# Designing an antibody against a tail assembly chaperone

The target was the tail assembly chaperone of *Thomasclavelia spiroformis*.

Target sequence: MELTINGKVYQFKASIAFMRLANNLVEEKVDNTNLAQKVGLRYLIAGLIDGDVEQLINALDFMNTGFDQRLTRKEIEDFIEDENVDVDGIFEMVLDFLSKANVSKRTYNVLMEQVNREKARRKAMMKA

Starting antibody Fv, numbered sequentially along each chain: VH: EVQLQQSGPVLVKPGASVKISCKASGYTYTSLFFHWVRQSNGKSLEWIGRINTLLDRTSYKHNFKDKASLTVDKSSSTAYMELHSLTSEDSAVYYCARAFYKYWGQGTTLTVSS VL: QAVVTQESALTTSPGETVTLTCRSSTGAVASVNFANWVQEKPDHLFTGLIAGAINRLPGVPARFSGSLIGDKAALTITGAQTEDEAIYFCALFVNKEYVFGGGTKLTVL

Backbone model:
């Protein structure tokens, strides 16, 4: 995946490094086991589905990690804040990319099934 | 394989309203938006608007804001466009599109005739 | 009122490289304009080729590429094929709306 920002082309990859960075975002409640590391990527993708701009910034930042042409978080923020940018289109591009990538597609599919089940459950309740 | 099936052709009188459907099947993972576009008499394409199927948020081209109303039935993966106060200038072929305009419906011909 | 301008017609030959351009009346085309390229073949057969100026969509042949060149979005066909004879539209995001160009009719002889 590529984006041009301020006349420069930036690359993005759903890498293992991306996955590790996403998994480090989760603040753990010390309740049971070390299962928390598995939820960080799920939390990121869930936020993207909900249109959470903070998670969009995190996704772009983490997916650009390891490339020679590096984006700063400030540059991502300024790009997203530009009223001429189709932010919803960027969400769609990132979600499309993560839905196909080996490290994230299973998590994406599980979340989409949950979203679809929740919508169907709410419609069934509204018919009562 | 992704398919977009639109409702059939419509013939109405000026002042009427119509509702056009677009059913997505073979949906994979990534289509956030249904876009609506029209083409009048072999002219260029005209973007009408889009609906975000996850957030139920709509955007319209400024001249269609009072002409079109976009909705979606998420359980059936069907988008709807209602067109109001039709005139002969609204006669066109209307398309739905998804996935960055990768997939298009077959078109719905609307004829507004006095 | 933003106007998106494309060449009305271009002619090429099989195996040649051809570039279609897309410009905005509001200024230079940049990444913020989220340029999309769409192909229309006979009988209103539409398919998307390029999103976000440079990203080739799934299943689109590698001979199609998108770029930003000077103040314009560009669609380049490297090694044109006879089946590439079609009308090509660009769409730009301008003032929170998508605006389509008039389309370029590409003839391959």
């Amino acid at each position: 995946m590529e984006l041009t920002i301020n006349g420069k082309v930036y690359q993005f990859k759903a890498s293992i490094a991306f996955m590790r960075l996403a998994n480090n975002l989760v603040e753990e409640k010390v309740d049971n086991t070390n299962l928390a590391q598995k939820v960080g990527l799920r939390y990121l993708i869930a936020g993207l589905i909900d249109g959470d701009v903070e998670q969009l910034i995190n996704a772009l930042d983490f997916m650009n990690t390891g490339f020679d042409q590096r984006l700063t978080r400030k540059e991502i923020e300024d790009f997203i804040e530009d009223e001429n940018v189709d932010v919803d289109g960027i969400f769609e591009m990132v979600l499309d990319f993560l839905s196909k990538a080996n490290v994230s597609k299973r998590t994406y599919n599980v979340l989409m099934e949950q979203v679809n089940r929740e919508k169907a459950r709410r419609k069934a309740m509204m018919k009562a | 394989e992704v398919q977009l099936q639109q409702s059939g052709p419509v013939l109405v009188k000026p002042g009427a309203s119509v509702k056009i459907s677009c059913k997505a099947s073979g949906y994979t993972y990534t289509s956030l938006f249904f876009h609506w576009v029209r083409q009048s008499n072999g002219k260029s394409l005209e973007w009408i608007g889009r609906i975000n199927t996850l957030l139920d948020r709509t955007s319209y081209k400024h001249n269609f804001k009072d002409k079109a109303s976009l909705t979606v039935d998420k359980s059936s993966s069907t988008a709807y466009m209602e067109l109001h106060s039709l005139t002969s200038e609204d006669s066109a072929v209307y398309y739905c599109a998804r996935a960055f305009y990768k997939y298009w419906g077959q078109g719905t011909t609307l004829t507004v005739s006095s | 009122q933003a106007v998106v301008t494309q060449e009305s017609a271009l002619t090429t030959s099989p195996g040649e490289t051809v570039t279609l351009t897309c410009r905005s009346s509001t200024g230079a085309v940049a990444s913020v304009n989220f340029a999309n390229w769409v192909q229309e073949k006979p009988d209103h057969l539409f398919t998307g080729l390029i999103a976000g100026a440079i990203n080739r969509l799934p299943g689109v042949p590698a001979r199609f590429s998108g770029s930003l060149i000077g103040d314009k979005a560009a669609l380049t066909i490297t090694g044109a094929q006879t089946e590439d004879e079609a009308i090509y539209f660009c769409a730009l995001f301008v003032n929170k709306e998508y605006v389509f160009g008039g389309g370029t009719k590409l003839t391959v002889l």

Nothing here was measured experimentally; every structure and every effect on binding was a computational prediction.

## The loops around target Asp86 and Glu2

The first candidate changed heavy-chain leucine 32 to isoleucine and arginine 50 to asparagine, and predicted binding was sharply reduced. Leu32, in CDR-H1, had rested against target Glu92 and made a backbone hydrogen bond to it, while Arg50, in CDR-H2, had formed a salt bridge with target Asp86. Losing that charge pair was a plausible cause, but the new structure was uncertain and the substitutions came together.

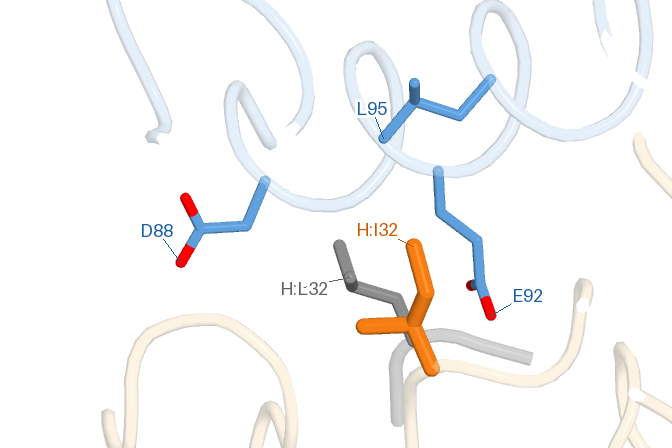
Heavy-chain leucine 32 to isoleucine beside target Asp88, Glu92 and Leu95, with the old side chain gray, the new one orange and target residues blue. The close-ups each come from a single predicted structure, whose polar contacts are dashed; the text counts only contacts that most of the models share.

Light-chain valine 32 to alanine, paired with asparagine 55 to tryptophan in the same chain, came out behind the starting design in the prediction. Val32, in CDR-L1, had touched target Asn84 and Val85, and Asn55, in CDR-L2, had hydrogen-bonded to the backbone of target Glu2. Neither replacement could be placed reliably, leaving the cause open.

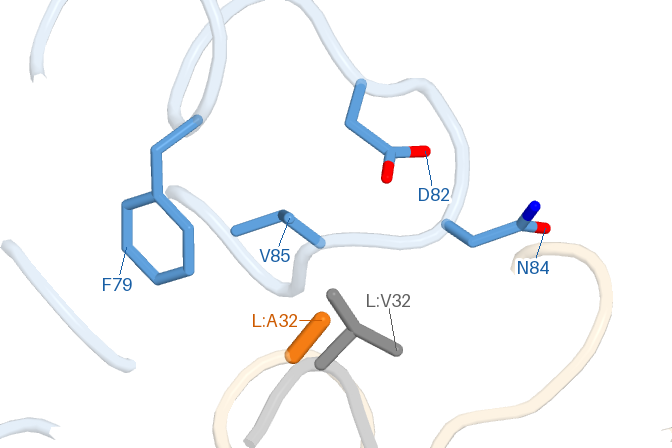
Light-chain valine 32 to alanine, near target Phe79, Asn84 and Val85.

Changing light-chain phenylalanine 93 to glutamate brought a large predicted loss. This CDR-L3 ring had lain across target loop residues Asn84, Val85 and Asp86. No dependable structure emerged, but glutamate probably gave up that packing while bringing a negative charge toward the aspartate.

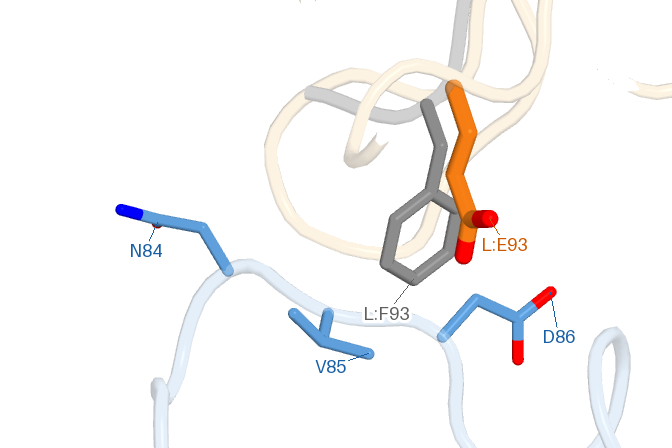
Light-chain phenylalanine 93 to glutamate, with target Asn84, Val85 and Asp86.

Changing light-chain isoleucine 54 to serine brought a predicted gain. In CDR-L2, the isoleucine had pressed a hydrocarbon side chain against target Glu2, whereas serine formed a hydrogen bond with it. A small polar partner apparently suited the glutamate better, and this candidate became the running best.

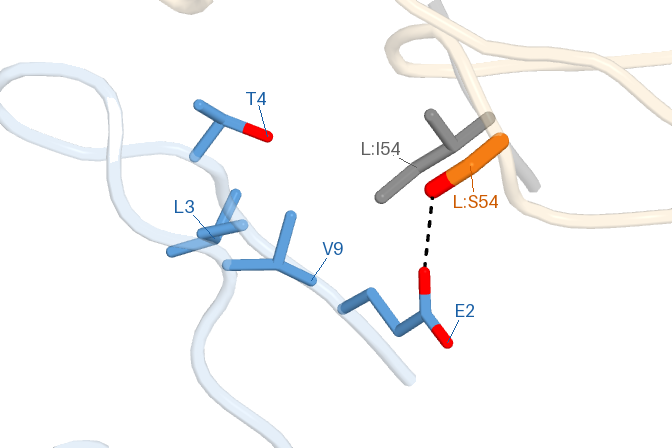
Light-chain isoleucine 54 to serine, beside target Glu2, Leu3 and Thr4.

## CDR-H3 and the second loop of each chain

Heavy-chain phenylalanine 100 to tyrosine was strongly disfavored by the calculation. The CDR-H3 phenylalanine had sat on a target helix, against Glu92, Met93 and Asp96. An added hydroxyl may have been hard to accommodate there, though the model was too uncertain to show how.

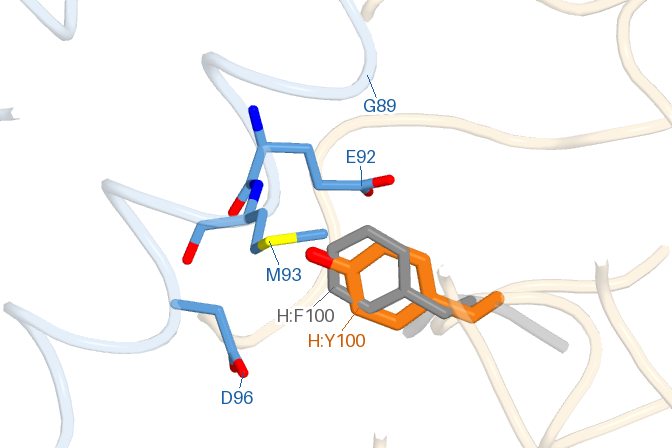
Heavy-chain phenylalanine 100 to tyrosine, with target Glu92, Met93 and Asp96.

With light-chain serine 54 to glycine and asparagine 55 to aspartate, the modelled interface deteriorated badly. Ser54 had supplied its hydrogen bond to target Glu2, while Asn55 by then only grazed target Met1, Glu2 and Met93. The new arrangement was unresolved; removing the hydroxyl, placing an acid near a glutamate, or both could have been responsible.

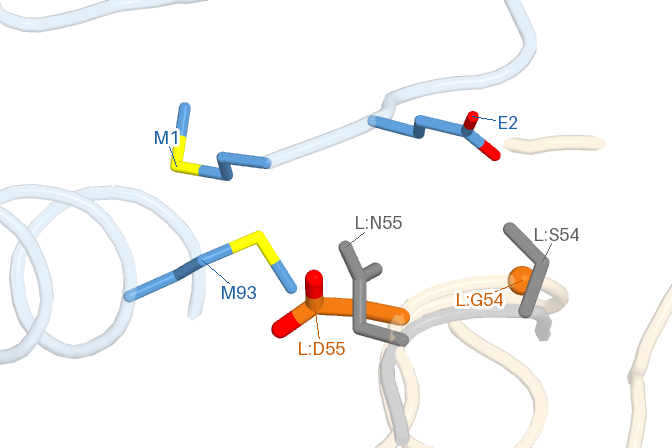
Light-chain serine 54 to glycine and asparagine 55 to aspartate, near target Met1, Glu2 and Met93.

The next candidate combined heavy-chain arginine 50 to leucine with heavy-chain leucine 55 to asparagine, and fell far behind in the prediction. These CDR-H2 positions had provided the salt bridge to target Asp86 and packing against target Asp50, respectively. No trustworthy structure resulted, but both candidates lacking Arg50 had now fared very poorly, suggesting that its charge mattered.

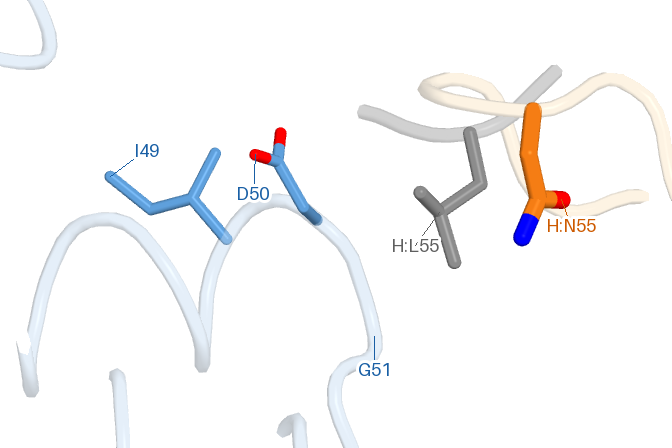
Heavy-chain leucine 55 to asparagine, beside target Ile49, Asp50 and Gly51.

When heavy-chain leucine 55 to asparagine came instead with light-chain serine 54 to threonine, predicted binding was essentially unchanged. The asparagine lost the packing against target Asp50 and only brushed target Lys119, while threonine preserved the hydrogen bond to target Glu2. Elsewhere, heavy-chain Tyr29 gained contact with target Asn109. The running best stood, and this tolerance pointed toward the arginine substitution as the previous candidate's main problem.

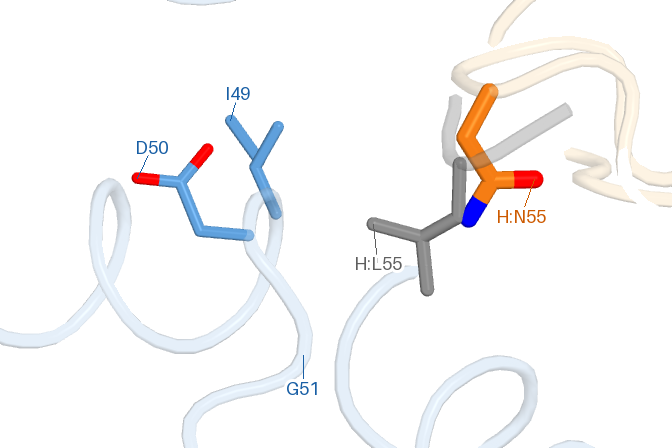
Target Ile49, Asp50 and Gly51 around the substitution of heavy-chain leucine 55 to asparagine.

## The target's Asp86 loop and adjoining helix

Light-chain valine 32 to glycine was favored by the calculation and carried forward. Valine, which in the running best leaned on target Phe79 and Val85, gave way to a backbone-to-backbone hydrogen bond with target Asp86. Heavy-chain Arg50 also gained a salt bridge to target Asp88, and light-chain Phe93 and Tyr98 gained packing against target Asn84 and Asp86, respectively. Removing the side chain probably let the backbones approach more closely.

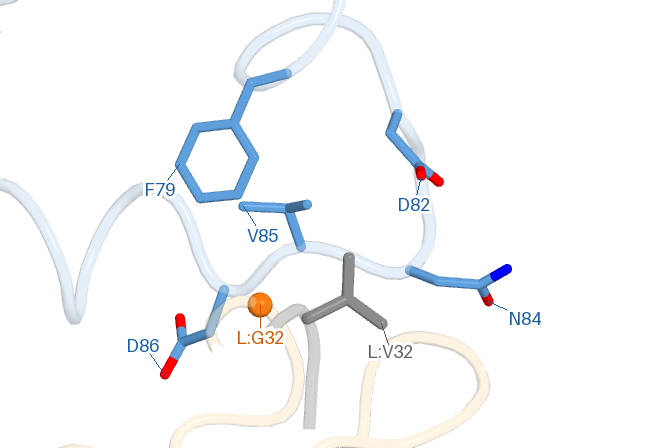
Light-chain valine 32 to glycine, with target Phe79, Val85 and Asp86.

Predicted binding was improved by light-chain phenylalanine 34 to glycine, which joined the running best. The CDR-L1 ring had covered target Gly89, Ile90 and Met93, yet glycine made no lasting contact. The contacts did not explain the gain; perhaps the ring had been too bulky for the site.

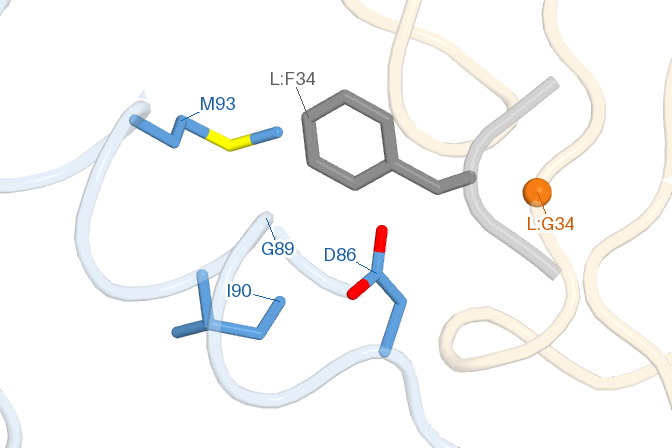
Light-chain phenylalanine 34 to glycine, facing target Gly89, Ile90 and Met93.

Light-chain glycine 52 to asparagine came out about level in the prediction and was not kept. This CDR-L2 position went from a glancing touch to real packing against target Met93. Any benefit may have been offset by the cost of shielding a polar amide from water.

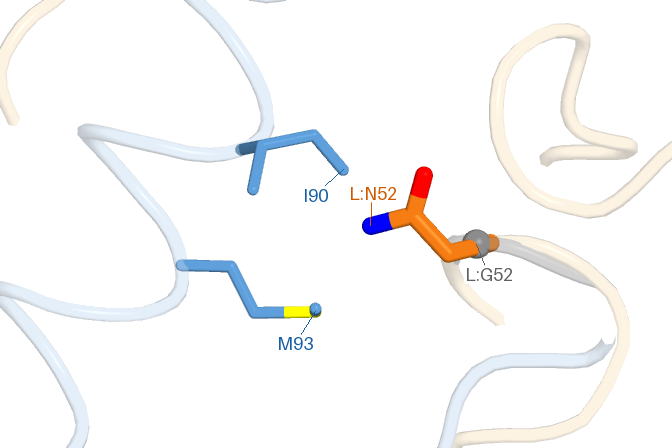
Light-chain glycine 52 to asparagine, near target Ile90 and Met93.

Heavy-chain phenylalanine 100 to tyrosine, tried on the newer running best, gave a predicted loss. Tyrosine retained packing against target Glu92 and Met93 and hydrogen-bonded to their backbone, but lost phenylalanine's contact with target Asp96. The added bonding apparently did not repay that loss or the cost of burying a hydroxyl.

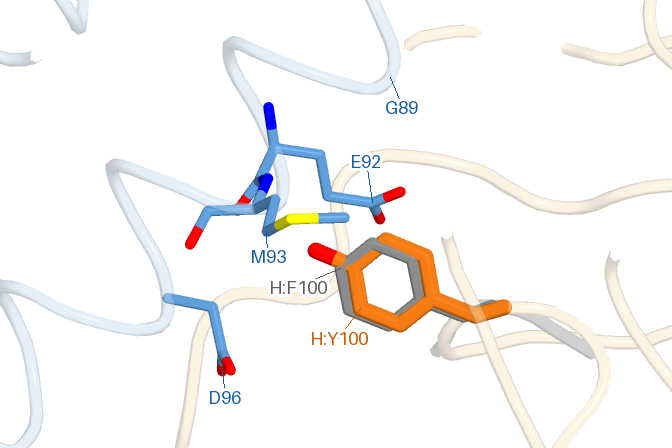
Heavy-chain phenylalanine 100 to tyrosine, alongside target Gly89, Glu92, Met93 and Asp96.

With light-chain serine 31 to glycine and glycine 34 to leucine, the modelled interface improved, and both were carried forward. Ser31, in CDR-L1, had packed against target Thr4 and hydrogen-bonded to its backbone; glycine scarcely reached it. Leu34 restored contact with target Gly89, Ile90 and Met93 and added Asp86, while heavy-chain Phe33 gained a backbone hydrogen bond to target Glu92. Leucine may have fitted this largely nonpolar patch more comfortably than a rigid ring, although neither substitution was tested alone.

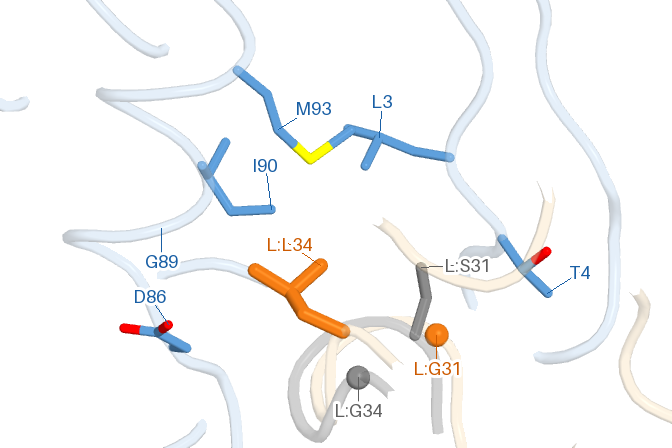
Light-chain serine 31 to glycine and glycine 34 to leucine, with target Thr4, Asp86, Gly89, Ile90 and Met93.

## The edge near target Lys119

Heavy-chain aspartate 56 to asparagine made no appreciable difference to predicted binding, so the running best stayed. The CDR-H2 aspartate had only skimmed target Lys119, and asparagine held no persistent contact, although heavy-chain framework Ser75 gained a hydrogen bond to target Lys123. The charge at this position seemed to contribute little.

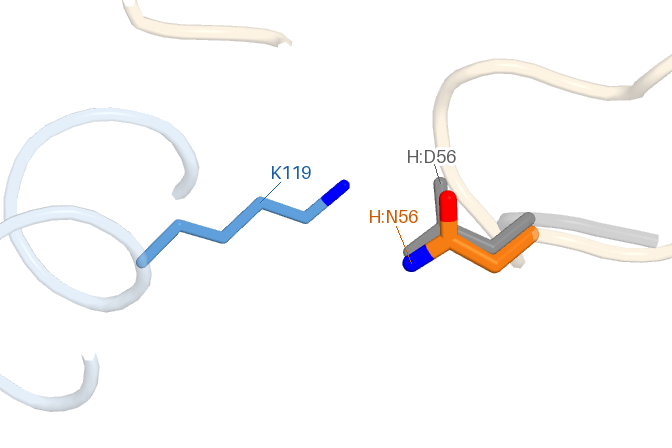
Heavy-chain aspartate 56 to asparagine, near target Lys119.

## The interface as a whole

The overall best design came out far ahead of the start in the prediction, with a confidently modelled interface. It carried light-chain serine 31 to glycine, valine 32 to glycine, phenylalanine 34 to leucine and isoleucine 54 to serine.

Final sequence: VH: EVQLQQSGPVLVKPGASVKISCKASGYTYTSLFFHWVRQSNGKSLEWIGRINTLLDRTSYKHNFKDKASLTVDKSSSTAYMELHSLTSEDSAVYYCARAFYKYWGQGTTLTVSS VL: QAVVTQESALTTSPGETVTLTCRSSTGAVAGGNLANWVQEKPDHLFTGLIAGASNRLPGVPARFSGSLIGDKAALTITGAQTEDEAIYFCALFVNKEYVFGGGTKLTVL

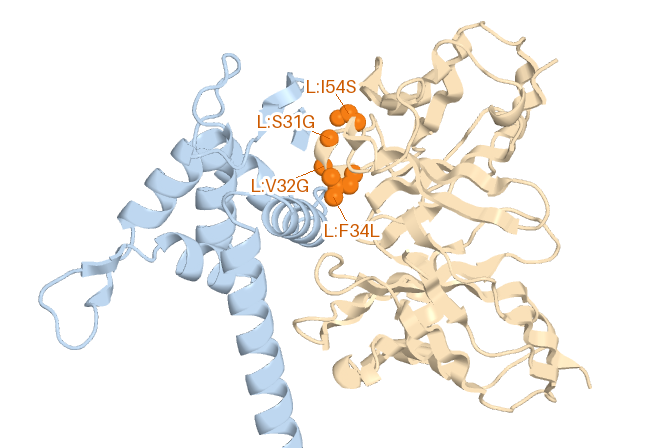
The whole final complex, with the target pale blue, the binder pale orange and side chains that differ from the start as orange spheres.

Around target Asp86, the predictions favored a positive charge at heavy-chain 50, an aromatic ring at light-chain 93 and glycine at light-chain 32 for backbone pairing. Along the adjoining helix, they favored phenylalanine at heavy-chain 100 and leucine at light-chain 34, the latter together with light-chain Gly31. Heavy-chain Leu32 and Phe33 also lay against that helix, though their contributions were never isolated. Opposite target Glu2, the preference was for a small hydroxyl-bearing side chain at light-chain 54.

The calculations argued against glutamate at light-chain 93, tyrosine at heavy-chain 100 and phenylalanine at light-chain 34. Less certainly, because these substitutions came in pairs, they also disfavored removing heavy-chain Arg50 or replacing light-chain Asn55 with a bulky or acidic residue.